Client: The target is 2-iminobutanoate/2-iminopropanoate deaminase from Ilumatobacter fluminis.

Target sequence: MSRPPETDLPRLLGPYSPCAAGSGLLFLSGQVAKRPGSVAVVGSVAEQTTQCLDNLFAVLAHEGLGPRHLLKCNVYLVDMHDFSEMNTAYDTALHPWRPARTTVQVAALPQRAAVEIEAIASLDVD

Starting minibinder: MLSEFEEAAERALRRGYARVAVRGFYVDFMRTRRGFRIEVVHRDRGDYISASYRSRDPLELALLARELLAEARRELG

Predicted starting complex, target first:
Amino acid sequence: MSRPPETDLPRLLGPYSPCAAGSGLLFLSGQVAKRPGSVAVVGSVAEQTTQCLDNLFAVLAHEGLGPRHLLKCNVYLVDMHDFSEMNTAYDTALHPWRPARTTVQVAALPQRAAVEIEAIASLDVD
Amino acid sequence: MLSEFEEAAERALRRGYARVAVRGFYVDFMRTRRGFRIEVVHRDRGDYISASYRSRDPLELALLARELLAEARRELG
């Protein structure tokens, strides 16, 4: 799926996929607020939260699933003071669905993102 | 309403997912590997109906979404 860079840089320990399936579950890679075709992370915490979730929803849809199949979301913030702003945008994007959630503060995120979200979904389609 | 659904179908085709809020329901537009999925979700209860299509024509998808919404209003109230 991904190709390693052809350089004299240290060997990458492995590329990753947007998602991987196993044992009835779909594991989705963490998303930062990159728009398709863009490398820039932009926006307020609310805007980044919405974009992270939209990116996850696009991966779910590609796999024949949707937001209702989410079982768990992990939210990573660089600043826990952003919890309320994140939480409001998160609820708006996921309503009425309420998967399990963990929210923690981390030292840094890729591309100076303020928010990253990863998720696990069920492959069991009703 | 039909033009709003067509615009959402176009967004979903470009970006993978789009949602339209209408009275009492959400209409979710999802690009899949082999076509498209539309889901109508009751906003208060979370009851839903879902249908998959091979079409990727935004106008056709908008008409299908309108039909599915009508079905949801009958079945889910």

Consultant: Every structure, gain, loss and neutral effect here is computed rather than measured.

Client: Suppose someone changes the binder's tyrosine 17 to tryptophan. Is that an upgrade for binding?

Consultant: No, a predicted downgrade, so the starting design remains our reference. On the binder's first strand, either ring rests against target Phe57 and Pro67. Those unchanged contacts don't explain the loss.

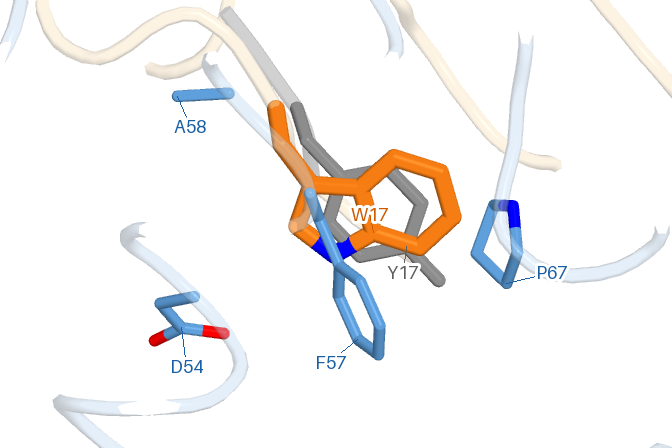
Tyrosine 17 to tryptophan, with the old side chain gray, the new one orange, and target Asp54, Phe57, Ala58 and Pro67 blue. Only one of the repeated predictions is pictured each time, with dashes for its possible hydrogen bonds; the text goes by what most predictions agree on, which may be fewer bonds.

Client: Is arginine 56 to tyrosine deleterious to binding?

Consultant: No, it is predicted to be advantageous, and this mutant becomes the reference. The loop arginine has no steady partner, whereas tyrosine lies against target Pro4 and Pro5, plausibly because aromatic faces suit proline rings. Elsewhere, binder Leu13 now meets target Pro5, and binder Arg14 and Arg31 gain hydrogen bonds to the target backbone at Asp8 and Pro5, respectively.

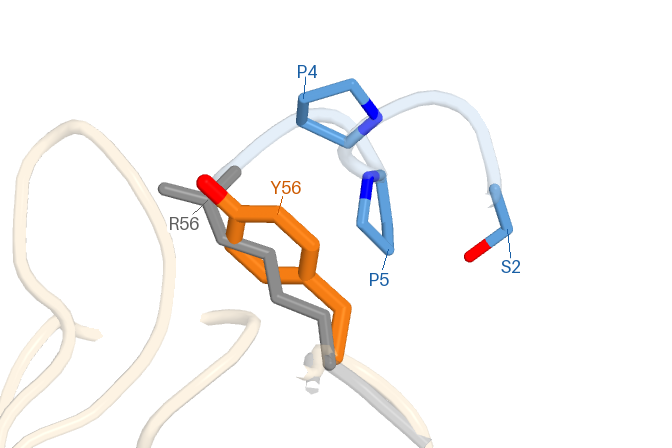
Arginine 56 to tyrosine near target Ser2, Pro4 and Pro5, with the old binder laid onto the new pose.

Client: With glycine 16 to leucine, does the binder lose grip?

Consultant: Yes, its modelled grip loosens, so glycine stays. This loop residue only grazes target Ala58 and Ala61. Leucine reaches target Thr7, Leu9, Ala58 and His62, and binder Arg31 gains packing against target Pro5 but loses its backbone hydrogen bond with target His62. The added bulk may pry that pairing apart.

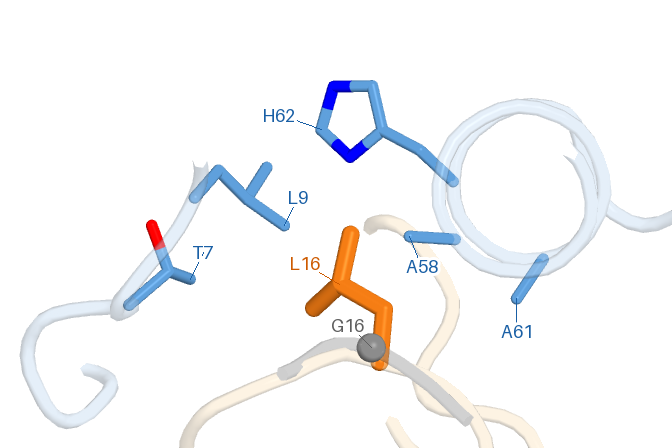
Glycine 16 to leucine among target Thr7, Leu9, Ala58, Ala61 and His62.

Client: Is glutamate 39 to aspartate, with tyrosine 48 to tryptophan, a step backward?

Consultant: Yes, predicted binding worsens, and neither is kept. On the third strand, aspartate preserves the salt bridge to target Arg68 but no longer packs against it. On the fourth, tryptophan touches target Arg68 and Trp97 but lacks tyrosine's hydrogen bonds to target Arg68 and Asp126. Either substitution could be responsible.

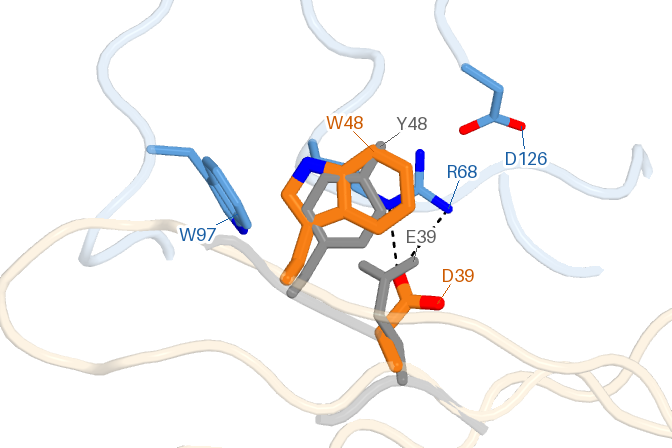
Tyrosine 48 to tryptophan and glutamate 39 to aspartate beside target Arg68, Trp97 and Asp126.

Client: Suppose we change arginine 11 to lysine. Is that an upgrade?

Consultant: No, more of a wash in the predictions, so the reference stands. In the binder's first helix, arginine makes no lasting contact, and the similarly charged lysine merely brushes target Asp54.

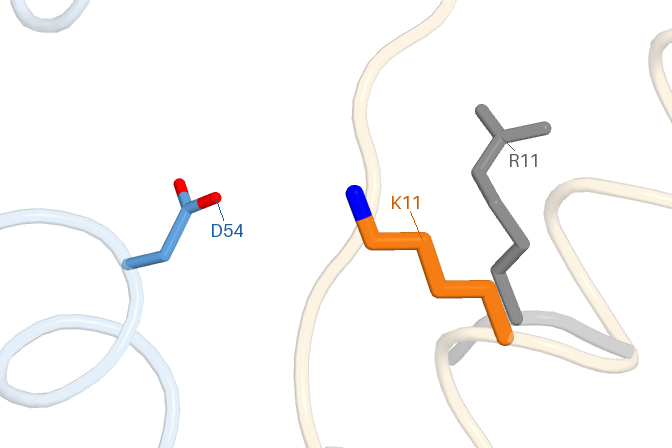
Arginine 11 to lysine near target Asp54.

Client: Is it deleterious to combine glutamate 39 to glutamine, arginine 43 to histidine and tyrosine 56 to phenylalanine?

Consultant: Yes, severely so by prediction, and all are dropped. In the reference, Glu39 pairs with target Arg68, loop residue Arg43 skims target His95 and Pro96, and Tyr56 covers target Pro4 and Pro5. Neutralizing the salt bridge may hurt, but the mutant cannot be placed reliably, leaving the cause open.

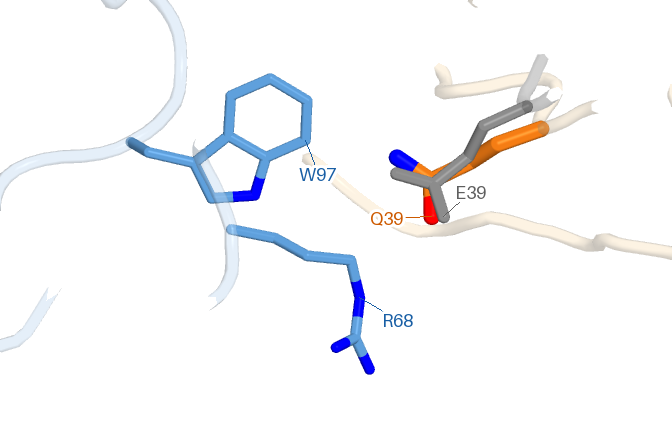
Glutamate 39 to glutamine with target Arg68 and Trp97.

Client: Does the arginine 33 to tryptophan mutant lose grip?

Consultant: Yes, its computed grip loosens, so arginine stays. Both loop residues lean on target His62, but only arginine forms a salt bridge with target Glu63, which suggests the charge matters.

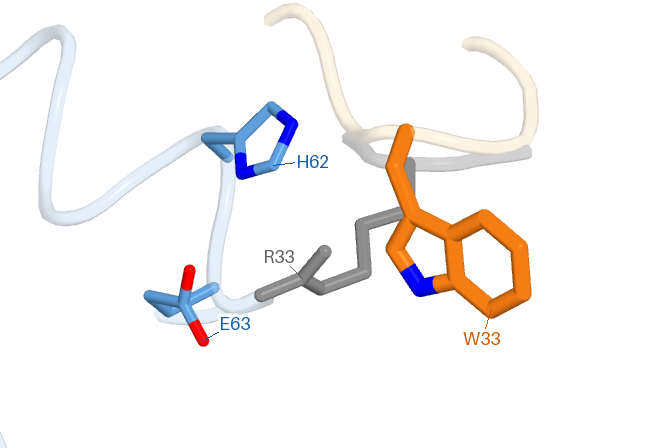
Arginine 33 to tryptophan beside target His62 and Glu63.

Client: Would tyrosine 17 to lysine be a step backward?

Consultant: Yes, predicted binding worsens sharply, and the reference holds. No dependable bound arrangement emerges. A flexible, charged chain probably replaces the ring poorly against nonpolar target Phe57 and Pro67. Since tryptophan also loses, shape seems to matter as well as aromatic character.

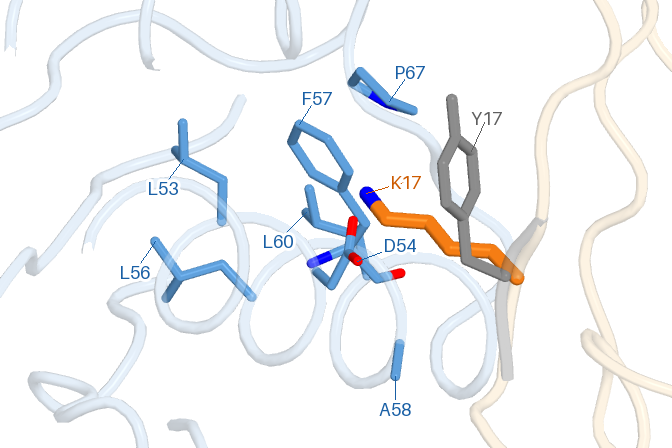
Tyrosine 17 to lysine, laid onto the earlier design's pose, near target Asp54, Phe57, Leu60 and Pro67.

Client: Suppose we combine arginine 11 to lysine, arginine 14 to phenylalanine and arginine 43 to alanine. An upgrade?

Consultant: Yes, a predicted upgrade, and all three enter the reference. In the first helix, Phe14 keeps the backbone hydrogen bond with target Asp8 and settles against target Pro5, which binder Tyr56 releases. Ala43 makes a backbone hydrogen bond to target His95, which arginine only skimmed. Lys11 again brushes target Asp54. It is neutral alone, so the other substitutions are likelier contributors, though neither is isolated.

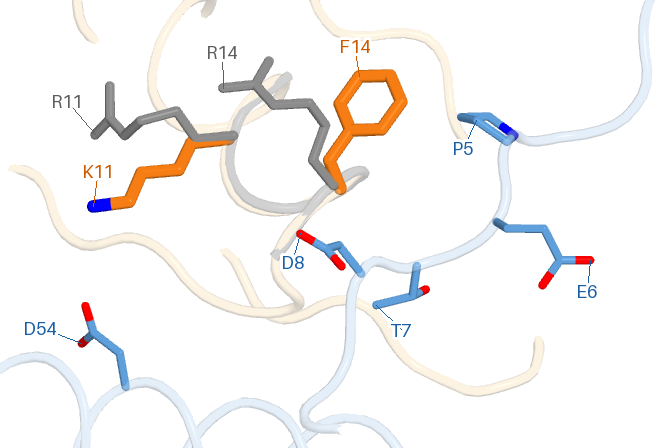
Arginine 14 to phenylalanine and arginine 11 to lysine with target Pro5 through Asp8 and Asp54.

Client: On this reference, is tyrosine 17 to tryptophan deleterious?

Consultant: Yes, it is again predicted to be deleterious, so tyrosine stays. Tryptophan retains target Phe57 and Pro67 and adds target Asp54, but touching more surface apparently does not mean fitting better.

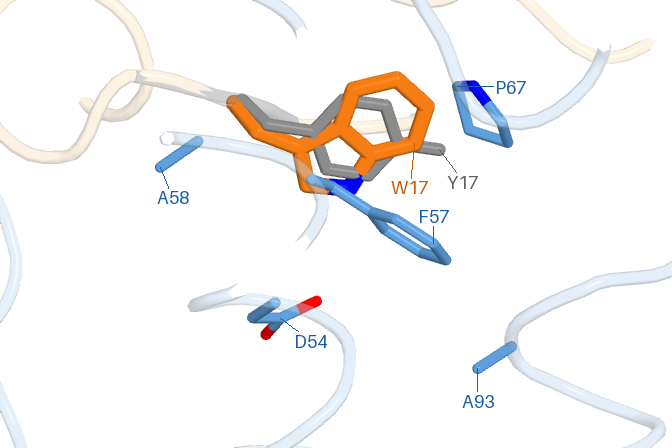
Tyrosine 17 to tryptophan among target Asp54, Phe57, Ala58, Pro67 and Ala93.

Client: With glycine 16 to methionine and methionine 30 to tryptophan, does the binder lose grip?

Consultant: Yes, its expected grip loosens greatly, and neither is kept. In the reference, Gly16 grazes target Thr7, Ala58 and Ala61, while second-strand Met30 rests on that same Ala61. Enlarging both may crowd the target helix, though there is no trustworthy mutant complex to show it.

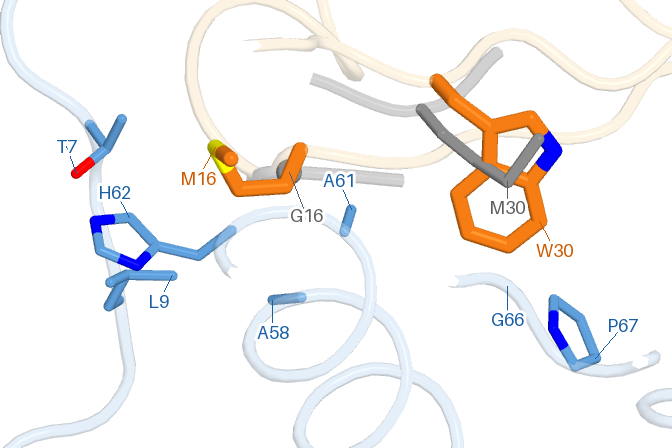
Methionine 30 to tryptophan and glycine 16 to methionine near target Thr7, Ala58, Ala61 and His62.

Client: Is threonine 32 to tryptophan, with tyrosine 56 to leucine, a step backward?

Consultant: Yes, a large one in predicted binding, so the reference stands. Second-strand Thr32 lightly touches target Ala61 and His62, and Tyr56 lies on target Pro4. The mutant's placement is uncertain; crowding at binder position 32 or losing the ring at 56 could each contribute.

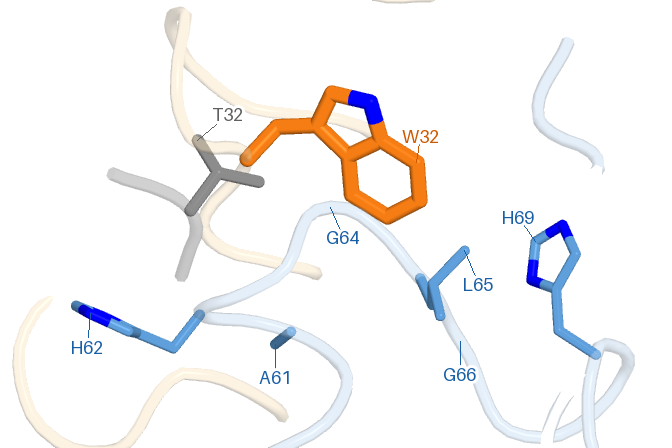
Threonine 32 to tryptophan near target Ala61, His62, Gly64 and His69.

Client: Suppose we take arginine 19 to tyrosine, threonine 32 to lysine and arginine 37 to tyrosine. Is that an upgrade?

Consultant: No, a steep predicted downgrade, and none carries forward. First-strand Arg19 and third-strand Arg37 normally hydrogen-bond to the target backbone at His95 and Gly64, respectively, while Thr32 skims target Ala61 and His62. Losing those bonds may outweigh any relief of repulsion between binder Arg37 and target Arg68, but the new contacts are unresolved.

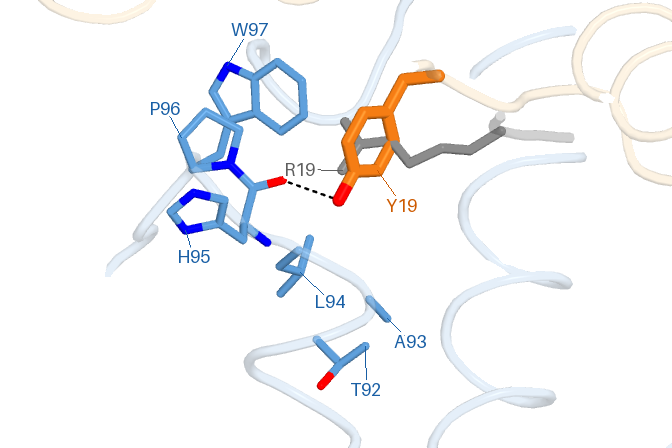
Arginine 19 to tyrosine beside target Thr92 through Trp97.

Client: Is phenylalanine 14 to leucine, with aspartate 28 to glutamate, deleterious?

Consultant: No, the pair is computed to be advantageous and joins the reference. Leu14 keeps the backbone bond with target Asp8 and packs there instead of on target Pro5, which binder Tyr56 regains. On the second strand, Asp28 has no stable partner, whereas Glu28 reaches target Pro67, perhaps through its extra methylene.

Binder Arg19 also gains a hydrogen bond to the backbone of target Thr92. In exchange, binder Arg33 and Ala43 each give up a hydrogen bond, to target His62 and His95 respectively, and binder Glu39 stops packing against target Arg68. Neither substitution can take sole credit.

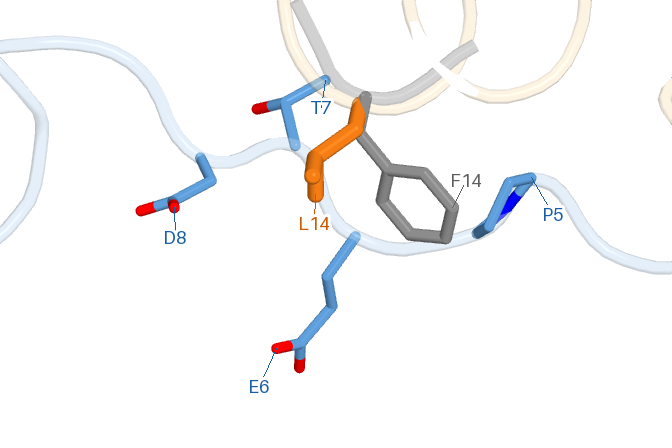
Phenylalanine 14 to leucine beside target Pro5, Glu6, Thr7 and Asp8.

Client: With glutamate 39 to tryptophan and arginine 54 to isoleucine, does the binder lose grip?

Consultant: Yes, its predicted grip loosens drastically, and both are discarded. In the reference, Glu39 forms a salt bridge with target Arg68, and loop residue Arg54 rests against target Met1. No convincing complex emerges. Every mutant altering Glu39 fares worse, hinting that its charge and reach matter, but each carries other substitutions too.

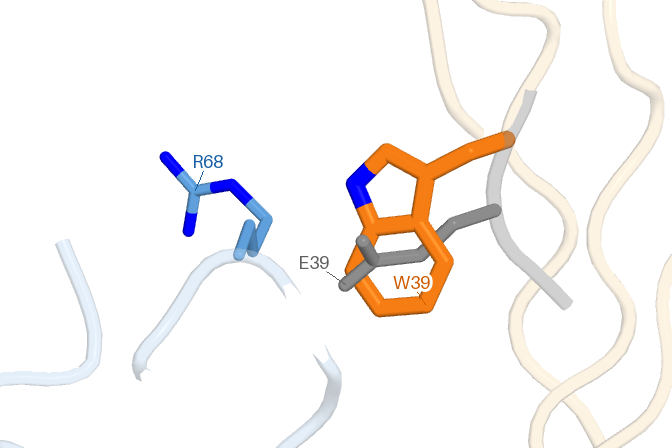
Glutamate 39 to tryptophan near target Arg68.

Client: Would arginine 19 to isoleucine, with arginine 37 to tyrosine, be a step backward?

Consultant: Yes, modelled binding is far worse, so both arginines stay. Isoleucine's side chain cannot replace Arg19's hydrogen bonds to the target backbone at Thr92 and His95. Tyrosine removes a positive charge near target Arg68, but with the mutant's position undetermined and both residues changed, their effects can't be separated.

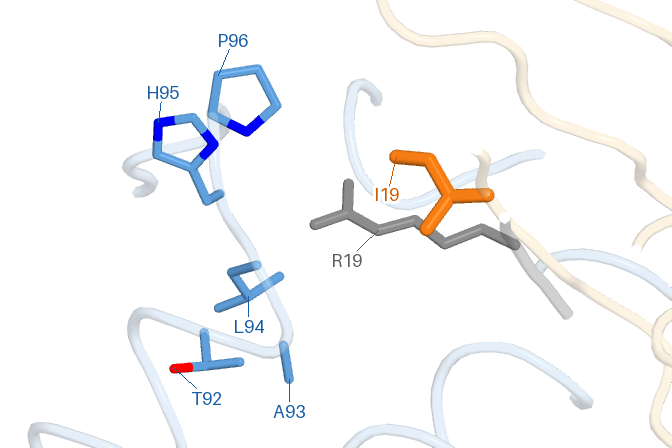
Arginine 19 to isoleucine beside target Thr92 through Pro96.

Client: Suppose we change glycine 16 to leucine on this reference. Is that an upgrade?

Consultant: No, a predicted downgrade, and glycine remains. Light contact with target Leu9, Ala58 and Ala61 gives way to packing against target Thr7, Leu9, Ala58 and His62. Binder Ala43 recovers its bond to target His95, but binder Tyr48 loses packing against target Asp126. Binder Arg31 again loses its backbone bond with target His62, supporting the idea that bulk disturbs this pairing.

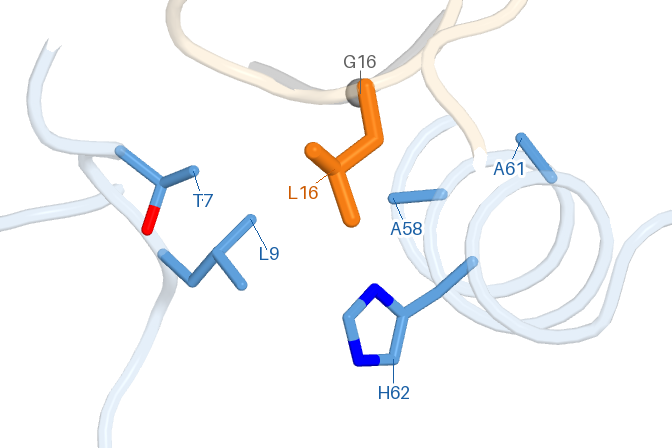
Glycine 16 to leucine with target Thr7, Leu9, Ala58, Ala61 and His62.

Client: Which design is best overall?

Consultant: The current reference, which has a confidently modelled interface and is predicted to bind far better than the start. It carries arginine 11 to lysine, arginine 14 to leucine, aspartate 28 to glutamate, arginine 43 to alanine and arginine 56 to tyrosine.

Final sequence: MLSEFEEAAEKALLRGYARVAVRGFYVEFMRTRRGFRIEVVHADRGDYISASYRSYDPLELALLARELLAEARRELG

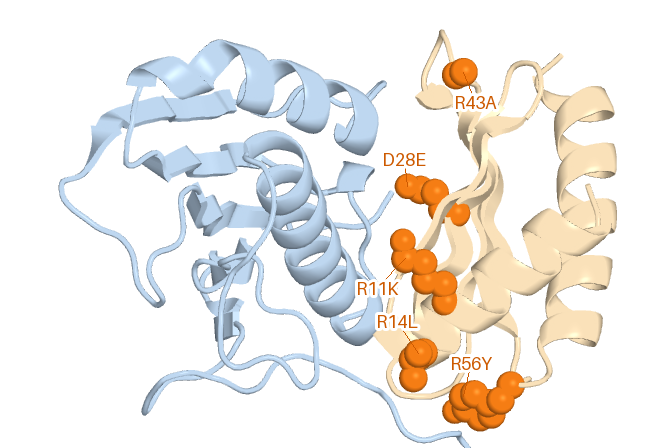
The whole final complex, with the target pale blue, the binder pale orange and side chains that differ from the start as orange spheres.

Client: What does this target want from a binder?

Consultant: The predictions favor tyrosines against its prolines: binder Tyr17 on target Phe57 and Pro67, and binder Tyr56 on target Pro4 and Pro5. Binder Tyr26 and Val41 cover target Pro96, though neither is varied here. Binder Leu14 and Glu28 are favored as a pair, packing against target Asp8 and Pro67.

For polar contacts, they favor a positive Arg33 facing target Glu63. Less certainly, since the evidence comes from combined substitutions, they favor acidic Glu39 and hydrogen-bonding Tyr48 at target Arg68, and Arg19 donating to the target backbone at Thr92 and His95.

They also favor keeping glycine at binder position 16, probably to preserve the backbone pairing with target His62. They disfavor tryptophan or lysine at 17, the combinations that put tryptophan at 30 or 32, and giving up salt bridges or hydrogen bonds for bulk.